Our target is a BrnT family toxin, with this sequence: MWIKEILWIEKFVSKIRQKHNIAIEEVEEALNSNALFRRVKRGRVSGEDVYVAYGQTRDGRYLFIVFIYKSSNTALIISARDMTFKERKYYNAKKA

Our starting design is a minibinder of 83 residues: HPLVEPLQDILDILQKDKKADEKKVAKLKTLVDKADAIDQNPNASDAELAELERLVDQALYVTIDLAQANPENKQAEKRARNN

Folding the sequences together gives this model.
Amino acid sequence: MWIKEILWIEKFVSKIRQKHNIAIEEVEEALNSNALFRRVKRGRVSGEDVYVAYGQTRDGRYLFIVFIYKSSNTALIISARDMTFKERKYYNAKKA
Amino acid sequence: HPLVEPLQDILDILQKDKKADEKKVAKLKTLVDKADAIDQNPNASDAELAELERLVDQALYVTIDLAQANPENKQAEKRARNN
Repeated sequence: MWIKEILWIEKFVSKIRQKHNIAIEEVEEALNSNALFRRVKRGRVSGEDVYVAYGQTRDGRYLFIVFIYKSSNTALIISARDMTFKERKYYNAKKA
Repeated sequence: HPLVEPLQDILDILQKDKKADEKKVAKLKTLVDKADAIDQNPNASDAELAELERLVDQALYVTIDLAQANPENKQAEKRARNN
């Protein structure tokens, strides 16, 4: 998947930082890593599909990121959290 | 379920957003609360787990509609394209 640009909305950034202690930079690192992407919902119109990304930061933090993928190759981040243990096992198995 | 907590986060943001469509936020709340109830049940049946997937799918759909209508999303997109 090609992501040209990451779009941030202040309310979503604030929630992610406050609840999950995840910085914008960590999300960007995880998306620019060898991330695993999965489409979880096709939108009614092109450029509105919902994806999840499994990725790691430079420091090895495992992130689960939910975003809307726009037709302009823009990822609008709507949520991010740490991976669960099961998700880390899945991610590591797929990357091996 | 991996999407229940993300959807709860989104719902919490949108419930505090005075500009969000109240009817759609109420619909999202109903879907997310029902999904969460099933997700918290360790004894959920196969039928209940199938319903959980359906509720999550509908909640994602409502989330897309709310994101498209949110004025802050449109303003942020506009500036990114103009830079």

The binder meets the target mainly through its first and third helices. The first lays P2, L3, P6 and I10 on a hydrophobic strand surface made of target V40, F64, V66 and I78, and turns four acidic side chains toward target K11, K15 and K19. The third runs from target K41 and R44, past V50 and E48, to L7 and I9.

Nothing here is measured in an experiment: all structures and binding effects are computational predictions. Each trial makes one or two replacements in the running best and is compared with it.

Trial 1 changes D to T at position 12 and R to F at position 81, and predicted affinity holds about level. The threonine gives up a salt bridge to target K15. The phenylalanine, where arginine had no steady contact, lies against target I3, E5, I6, E28, L31 and N32, and its backbone hydrogen-bonds to that of target K4. Gain and loss may cancel, or both may matter little. We keep the starting design.

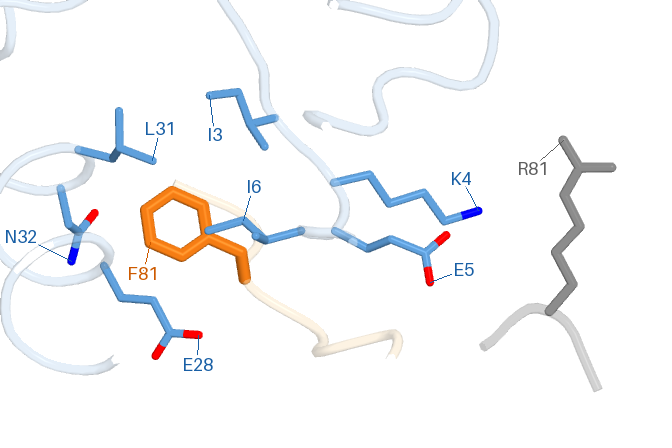
R to F at position 81 beside target I3, I6, E28 and L31, with the old binder laid onto the new pose, the old side chain gray, the new one orange and target residues blue. In every panel, a dashed line is a polar contact in that particular model; only those that persist from model to model count as bonds in the text.

In trial 2, I to V at position 13, predicted affinity rises sharply. Both side chains sit in the first helix against target K11, F12 and K15, and the only added contact is between binder I10 and target S79. That hardly explains so large an effect, though having one carbon fewer may let the helix settle more comfortably. This becomes the running best.

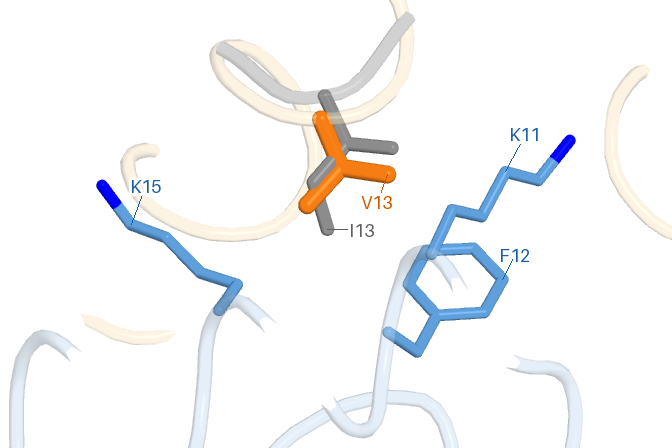
I to V at position 13, with target K11, F12 and K15.

Trial 3 pairs E to H at position 5 with D to E at position 17, and is predicted to destabilize the complex greatly. The histidine loses the salt bridge to target K19. The longer glutamate, in the loop after the first helix, touches target K11 but no longer pairs with its charge. Farther off, binder D65 and Q68 lose polar links to target R44 and E48. We cannot divide the blame between the replacements.

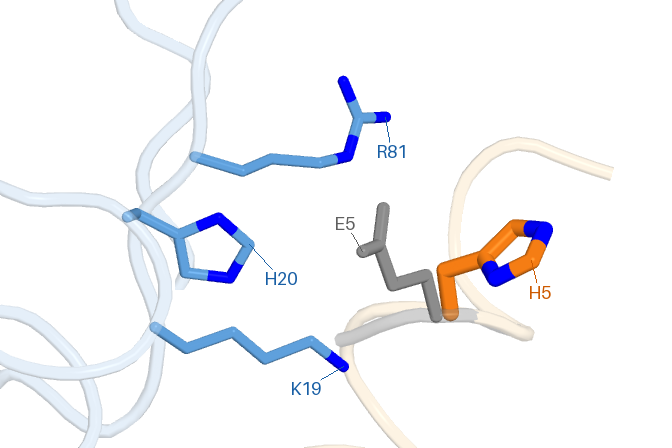
E to H at position 5, with target K19, H20 and R81.

With L to Y at position 3 and E to S at position 5, in trial 4, predicted affinity falls steeply. Tyrosine keeps the leucine's contacts with target V40 and F64 and adds V52, while serine cannot form the salt bridge to target K19. Binder I10, L60 and I64 each lose a contact, so the bulky ring may be disturbing how both helices sit.

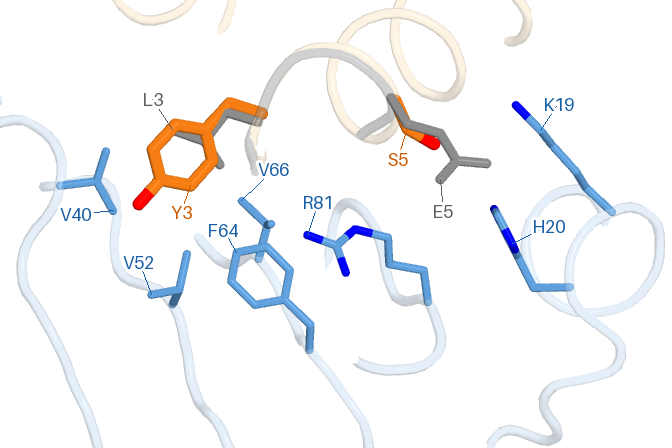
L to Y at position 3 and E to S at position 5, with target K19, V40, V52 and F64.

Trial 5 changes only D to E at position 9, and predicted affinity falls a long way. The aspartate, midway along the first helix, makes a salt bridge to target K19 and a hydrogen bond to target H20. Glutamate keeps the hydrogen bond but loses the bridge. Since the charge is unchanged, the likely issue is reach: an extra methylene misplaces the carboxylate.

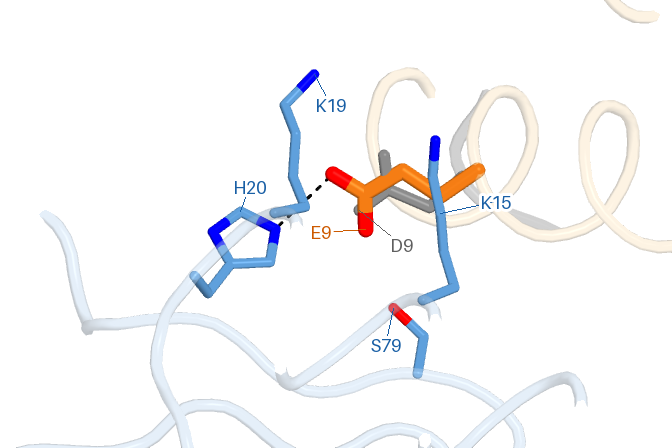
D to E at position 9, among target K15, K19, H20 and S79.

D to S at position 57, in trial 6, leaves predicted affinity essentially unchanged. On the third helix, the aspartate's packing and salt bridge with target K41 give way to a hydrogen bond with the same lysine. A small polar partner seems sufficient, but the running best keeps its aspartate.

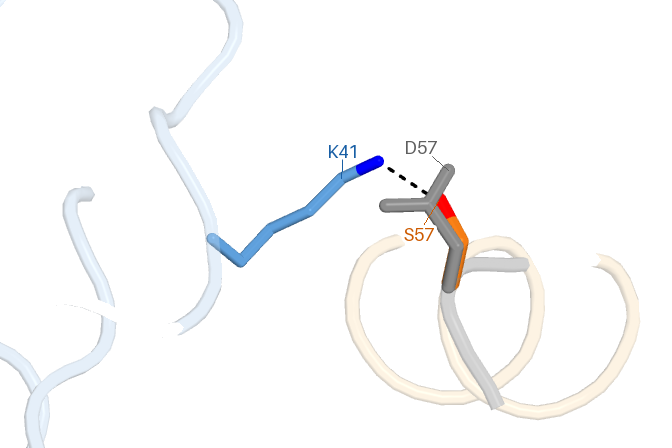
D to S at position 57, beside target K41.

Trial 7, E to W at position 5, is predicted to destabilize the complex severely. The salt bridge to target K19 disappears, and the indole spreads over target F64, V66, S79, A80 and R81. Meanwhile binder P2 loses its backbone hydrogen bond to target R81, and binder L3 leaves target F64. The tryptophan appears to win its contacts by displacing its neighbours.

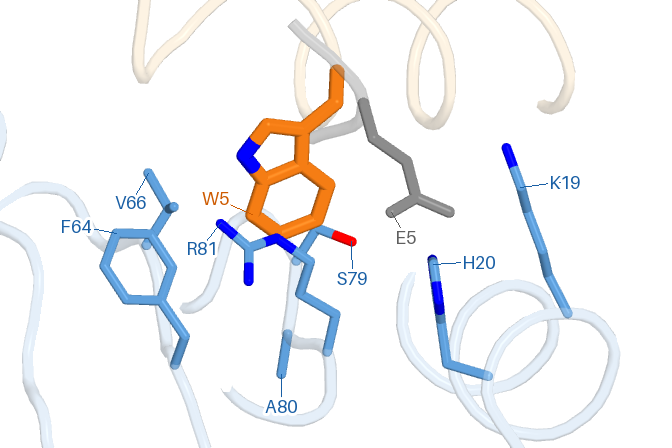
E to W at position 5, with target K19, F64, V66 and R81.

Trial 8 combines D to G at position 12 with N to E at position 83, and predicted affinity falls. Glycine gives up the packing and salt bridge with target K15, while the terminal glutamate only grazes target W2. That bridge also went in trial 1 without a net cost, so glycine's tendency to loosen a helix may contribute.

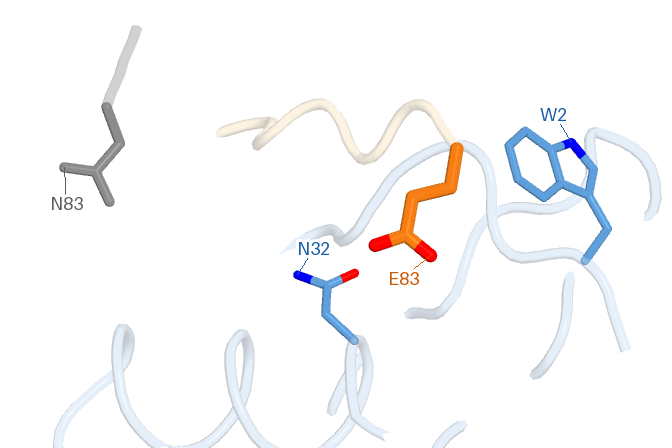
N to E at position 83 near target W2 and N32, with the old binder laid onto the new pose.

For trial 9 we have L to F at position 3 and I to S at position 10, and predicted affinity falls sharply. Phenylalanine adds target V52 and V66 to the leucine's partners. Serine, however, scarcely reaches target I78, against which the isoleucine rested. Losing that hydrophobic cover could be costly, as could another ring at position 3; the trial does not separate them.

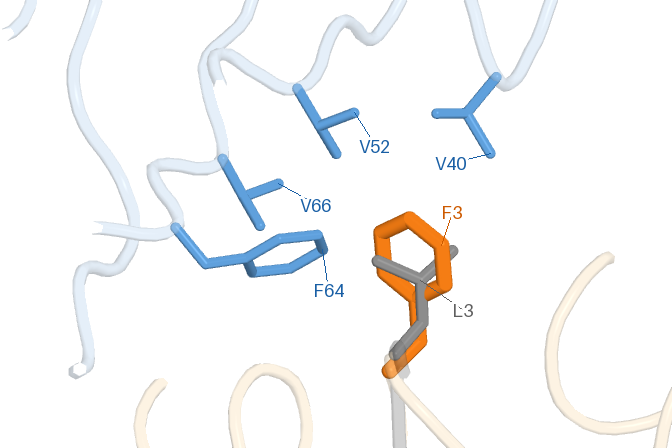
L to F at position 3, with target V40, V52, F64 and V66.

D to K at position 17, trial 10, is predicted to destabilize the complex. The new lysine touches target K11, but the aspartate's salt bridge is gone. Putting a positive charge beside another is the probable cost.

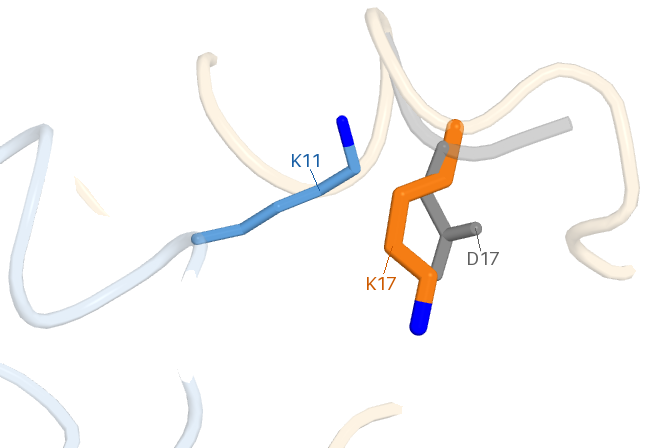
D to K at position 17, beside target K11.

In trial 11, P to Y at position 2, predicted affinity falls. In this opening loop, tyrosine keeps the contact with target F64 and the backbone hydrogen bond to target R81. It also reaches target V40, but the pose shifts and binder L3 loses that same valine, which suggests crowding.

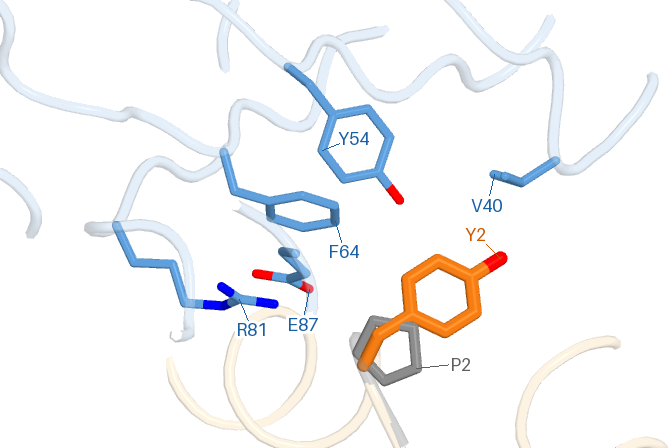
P to Y at position 2, with target V40, F64 and R81.

Trial 12 takes P to G at position 2, and predicted affinity falls here too. The backbone hydrogen bond to target R81 survives, but the packing against target F64 does not. Taken together, these two trials suggest that proline supplies a compact, rigid contact of a suitable size.

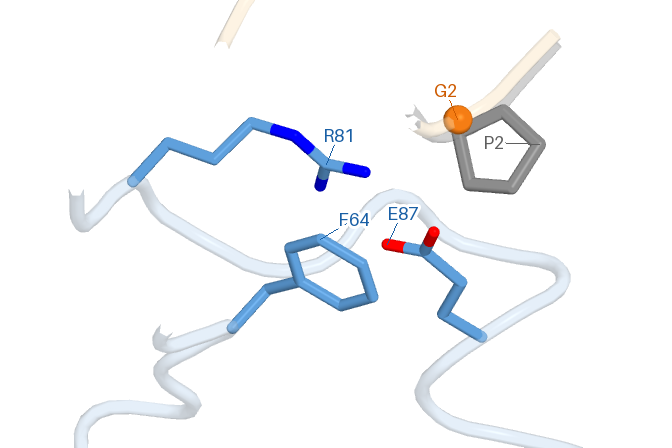
P to G at position 2, with target F64, R81 and E87.

Trial 13 brings N to A at position 70 and P to Y at position 71, a pair predicted to stabilize the complex. Position 70 only brushes the target before and after. The tyrosine, where proline had no steady partner, covers the hydrophobic target residues L7, I9 and L76. The pose shifts, and binder L14 meets target F12. New packing and the removal of a proline from the third helix are plausible causes, although neither replacement is tested alone. Both enter the running best.

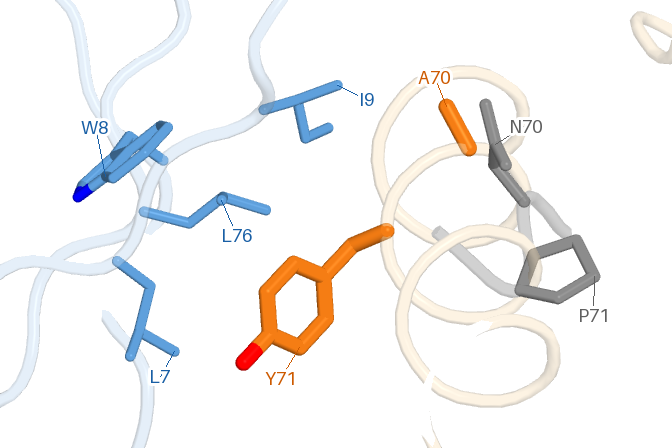
N to A at position 70 and P to Y at position 71 near target L7, W8, I9 and L76, with the old binder laid onto the new pose.

With K to R at position 16 and D to I at position 57, in trial 14, predicted affinity falls. Position 16 goes from a glancing contact with target K11 to no steady one. Isoleucine offers target K41 neither a charge nor a hydrogen bond, and binder L60 loses that lysine as well. Since serine was tolerated at position 57, the missing polar partner may be what matters.

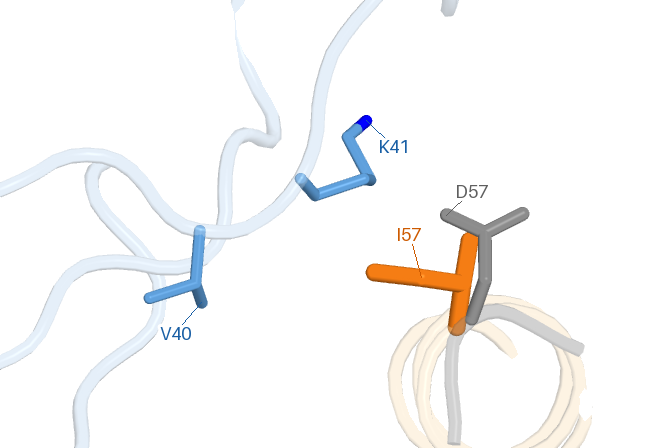
D to I at position 57, with target V40 and K41.

Trial 15, D to Y at position 9 and I to Y at position 64, is predicted to destabilize the complex strongly. Binder Y9 hydrogen-bonds to the backbone of target K15 and I16, but forfeits the salt bridge to K19 and the hydrogen bond to H20. Binder Y64 keeps target E48 and V50 and extends to G43, R44 and I68. Trial 5 makes the lost aspartate a reasonable suspect, without clearing the second tyrosine.

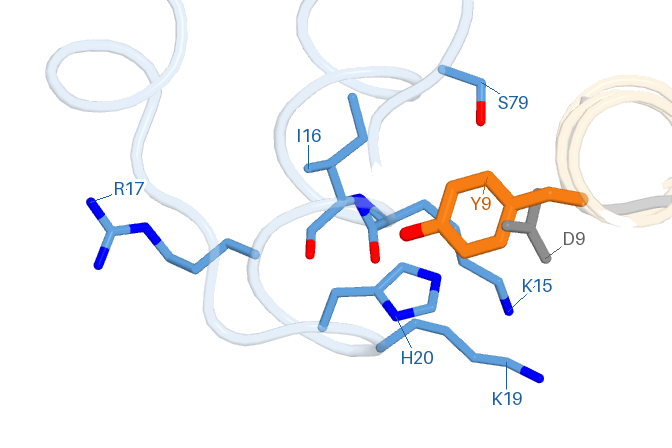
D to Y at position 9, with target K15, I16, K19 and H20.

Trial 16 changes L to V at position 60 and I to V at position 64, and predicted affinity falls. On the third helix, position 60 keeps target K41 but trades V40 for V50, while position 64 keeps target E48 but trades V50 for I68. The shorter side chains still find partners, but perhaps fill the space less well.

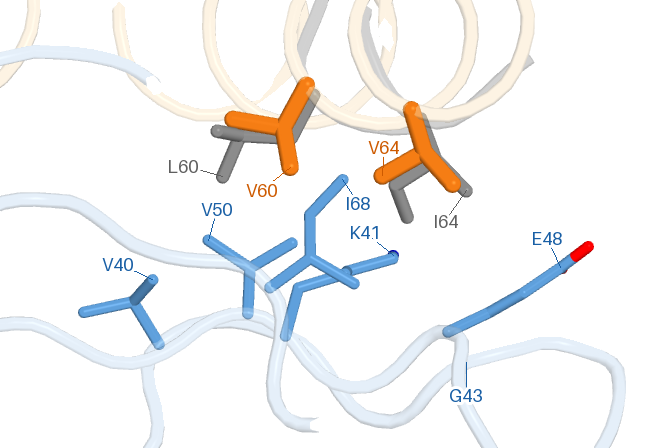
L to V at position 60 and I to V at position 64, with target V40, K41, E48, V50 and I68.

D to S at position 17 and D to K at position 57, together in trial 17, are predicted to destabilize the complex. The salt bridges to target K11 and K41 both vanish, leaving only marginal contacts. This fits the idea that those lysines prefer acidic or, at K41, small polar partners.

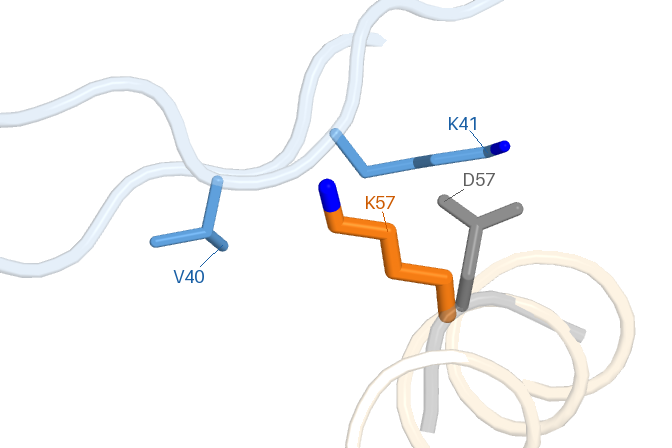
D to K at position 57, with target V40 and K41.

In trial 18, K to Q at position 74, predicted affinity rises. The lysine only skimmed target I9 and E10. Glutamine rests against target E10 and hydrogen-bonds to the backbone of W8 and E10, as suits an amide that can both donate and accept. Binder I64, A67 and Q68 also gain contacts, suggesting a better seated third helix. The replacement is carried forward.

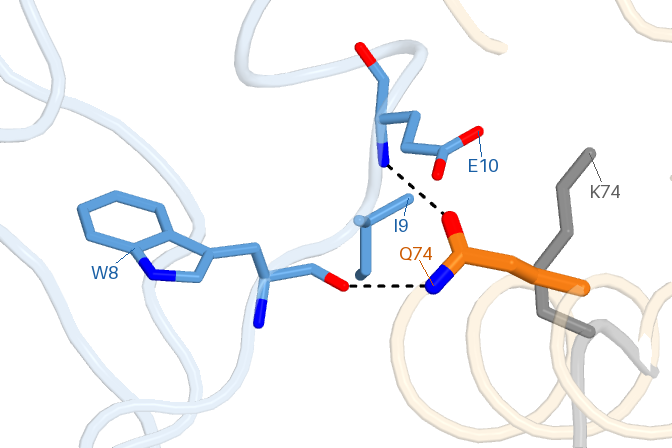
K to Q at position 74, with target W8, I9 and E10.

Trial 19 makes E to L at position 5 and A to S at position 67, and predicted affinity stays about the same. Serine touches target F12 just as alanine did. Leucine loses the salt bridge to target K19, so that loss alone probably does not explain the earlier steep falls involving position 5. The running best is unchanged.

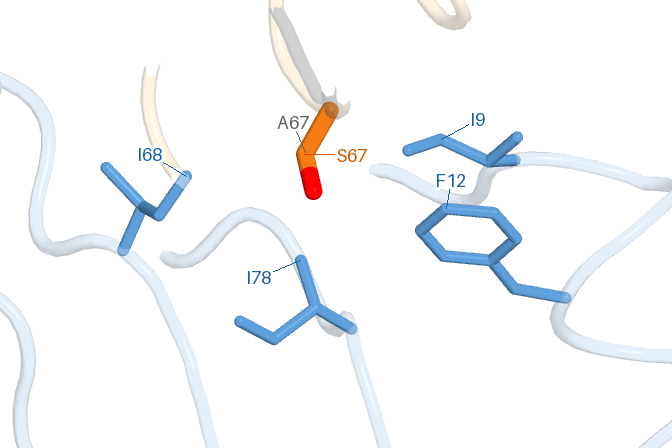
A to S at position 67, with target I9, F12, I68 and I78.

The best design overall is the one from trial 18, carrying V13, A70, Y71 and Q74. Its predicted affinity is far above that of the start, and its interface is modelled with confidence.

Here is its sequence: HPLVEPLQDILDVLQKDKKADEKKVAKLKTLVDKADAIDQNPNASDAELAELERLVDQALYVTIDLAQAAYENQQAEKRARNN

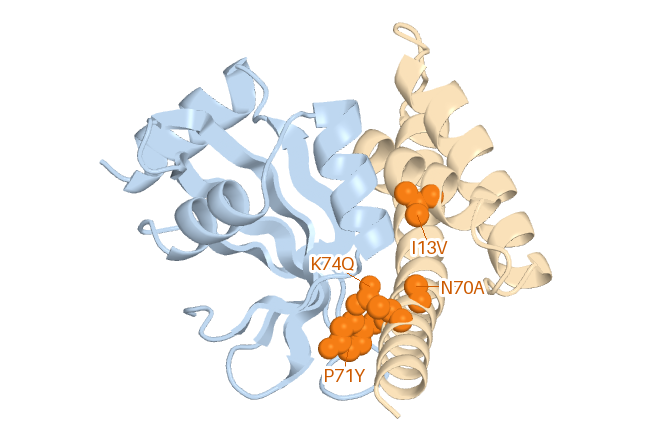
The whole final complex, with the target pale blue, the binder pale orange and the side chains that differ from the start as orange spheres.

So what does this target want from a binder? Along the first helix and its flanking loops, the predictions favor modestly sized hydrophobic residues: proline at 2, leucine at 3 and isoleucine at 10 over the target's strands, and especially valine at 13 against target F12. Beside them they favor short acids, with aspartate at 9 for target K19 and H20, and at 17 for target K11.

Along the third helix, they favor aspartate or serine at 57 for target K41, leucine and isoleucine at 60 and 64, alanine at 70 together with a tyrosine at 71 that covers target L7, I9 and L76, and glutamine at 74 to engage the target's backbone.

They argue against lengthening the aspartate at 9, facing a target lysine with another lysine, and putting glycine at contact positions. They also disfavor every variant tried with an aromatic ring at 2, 3 or 5, where any new contacts come with the loss of existing ones.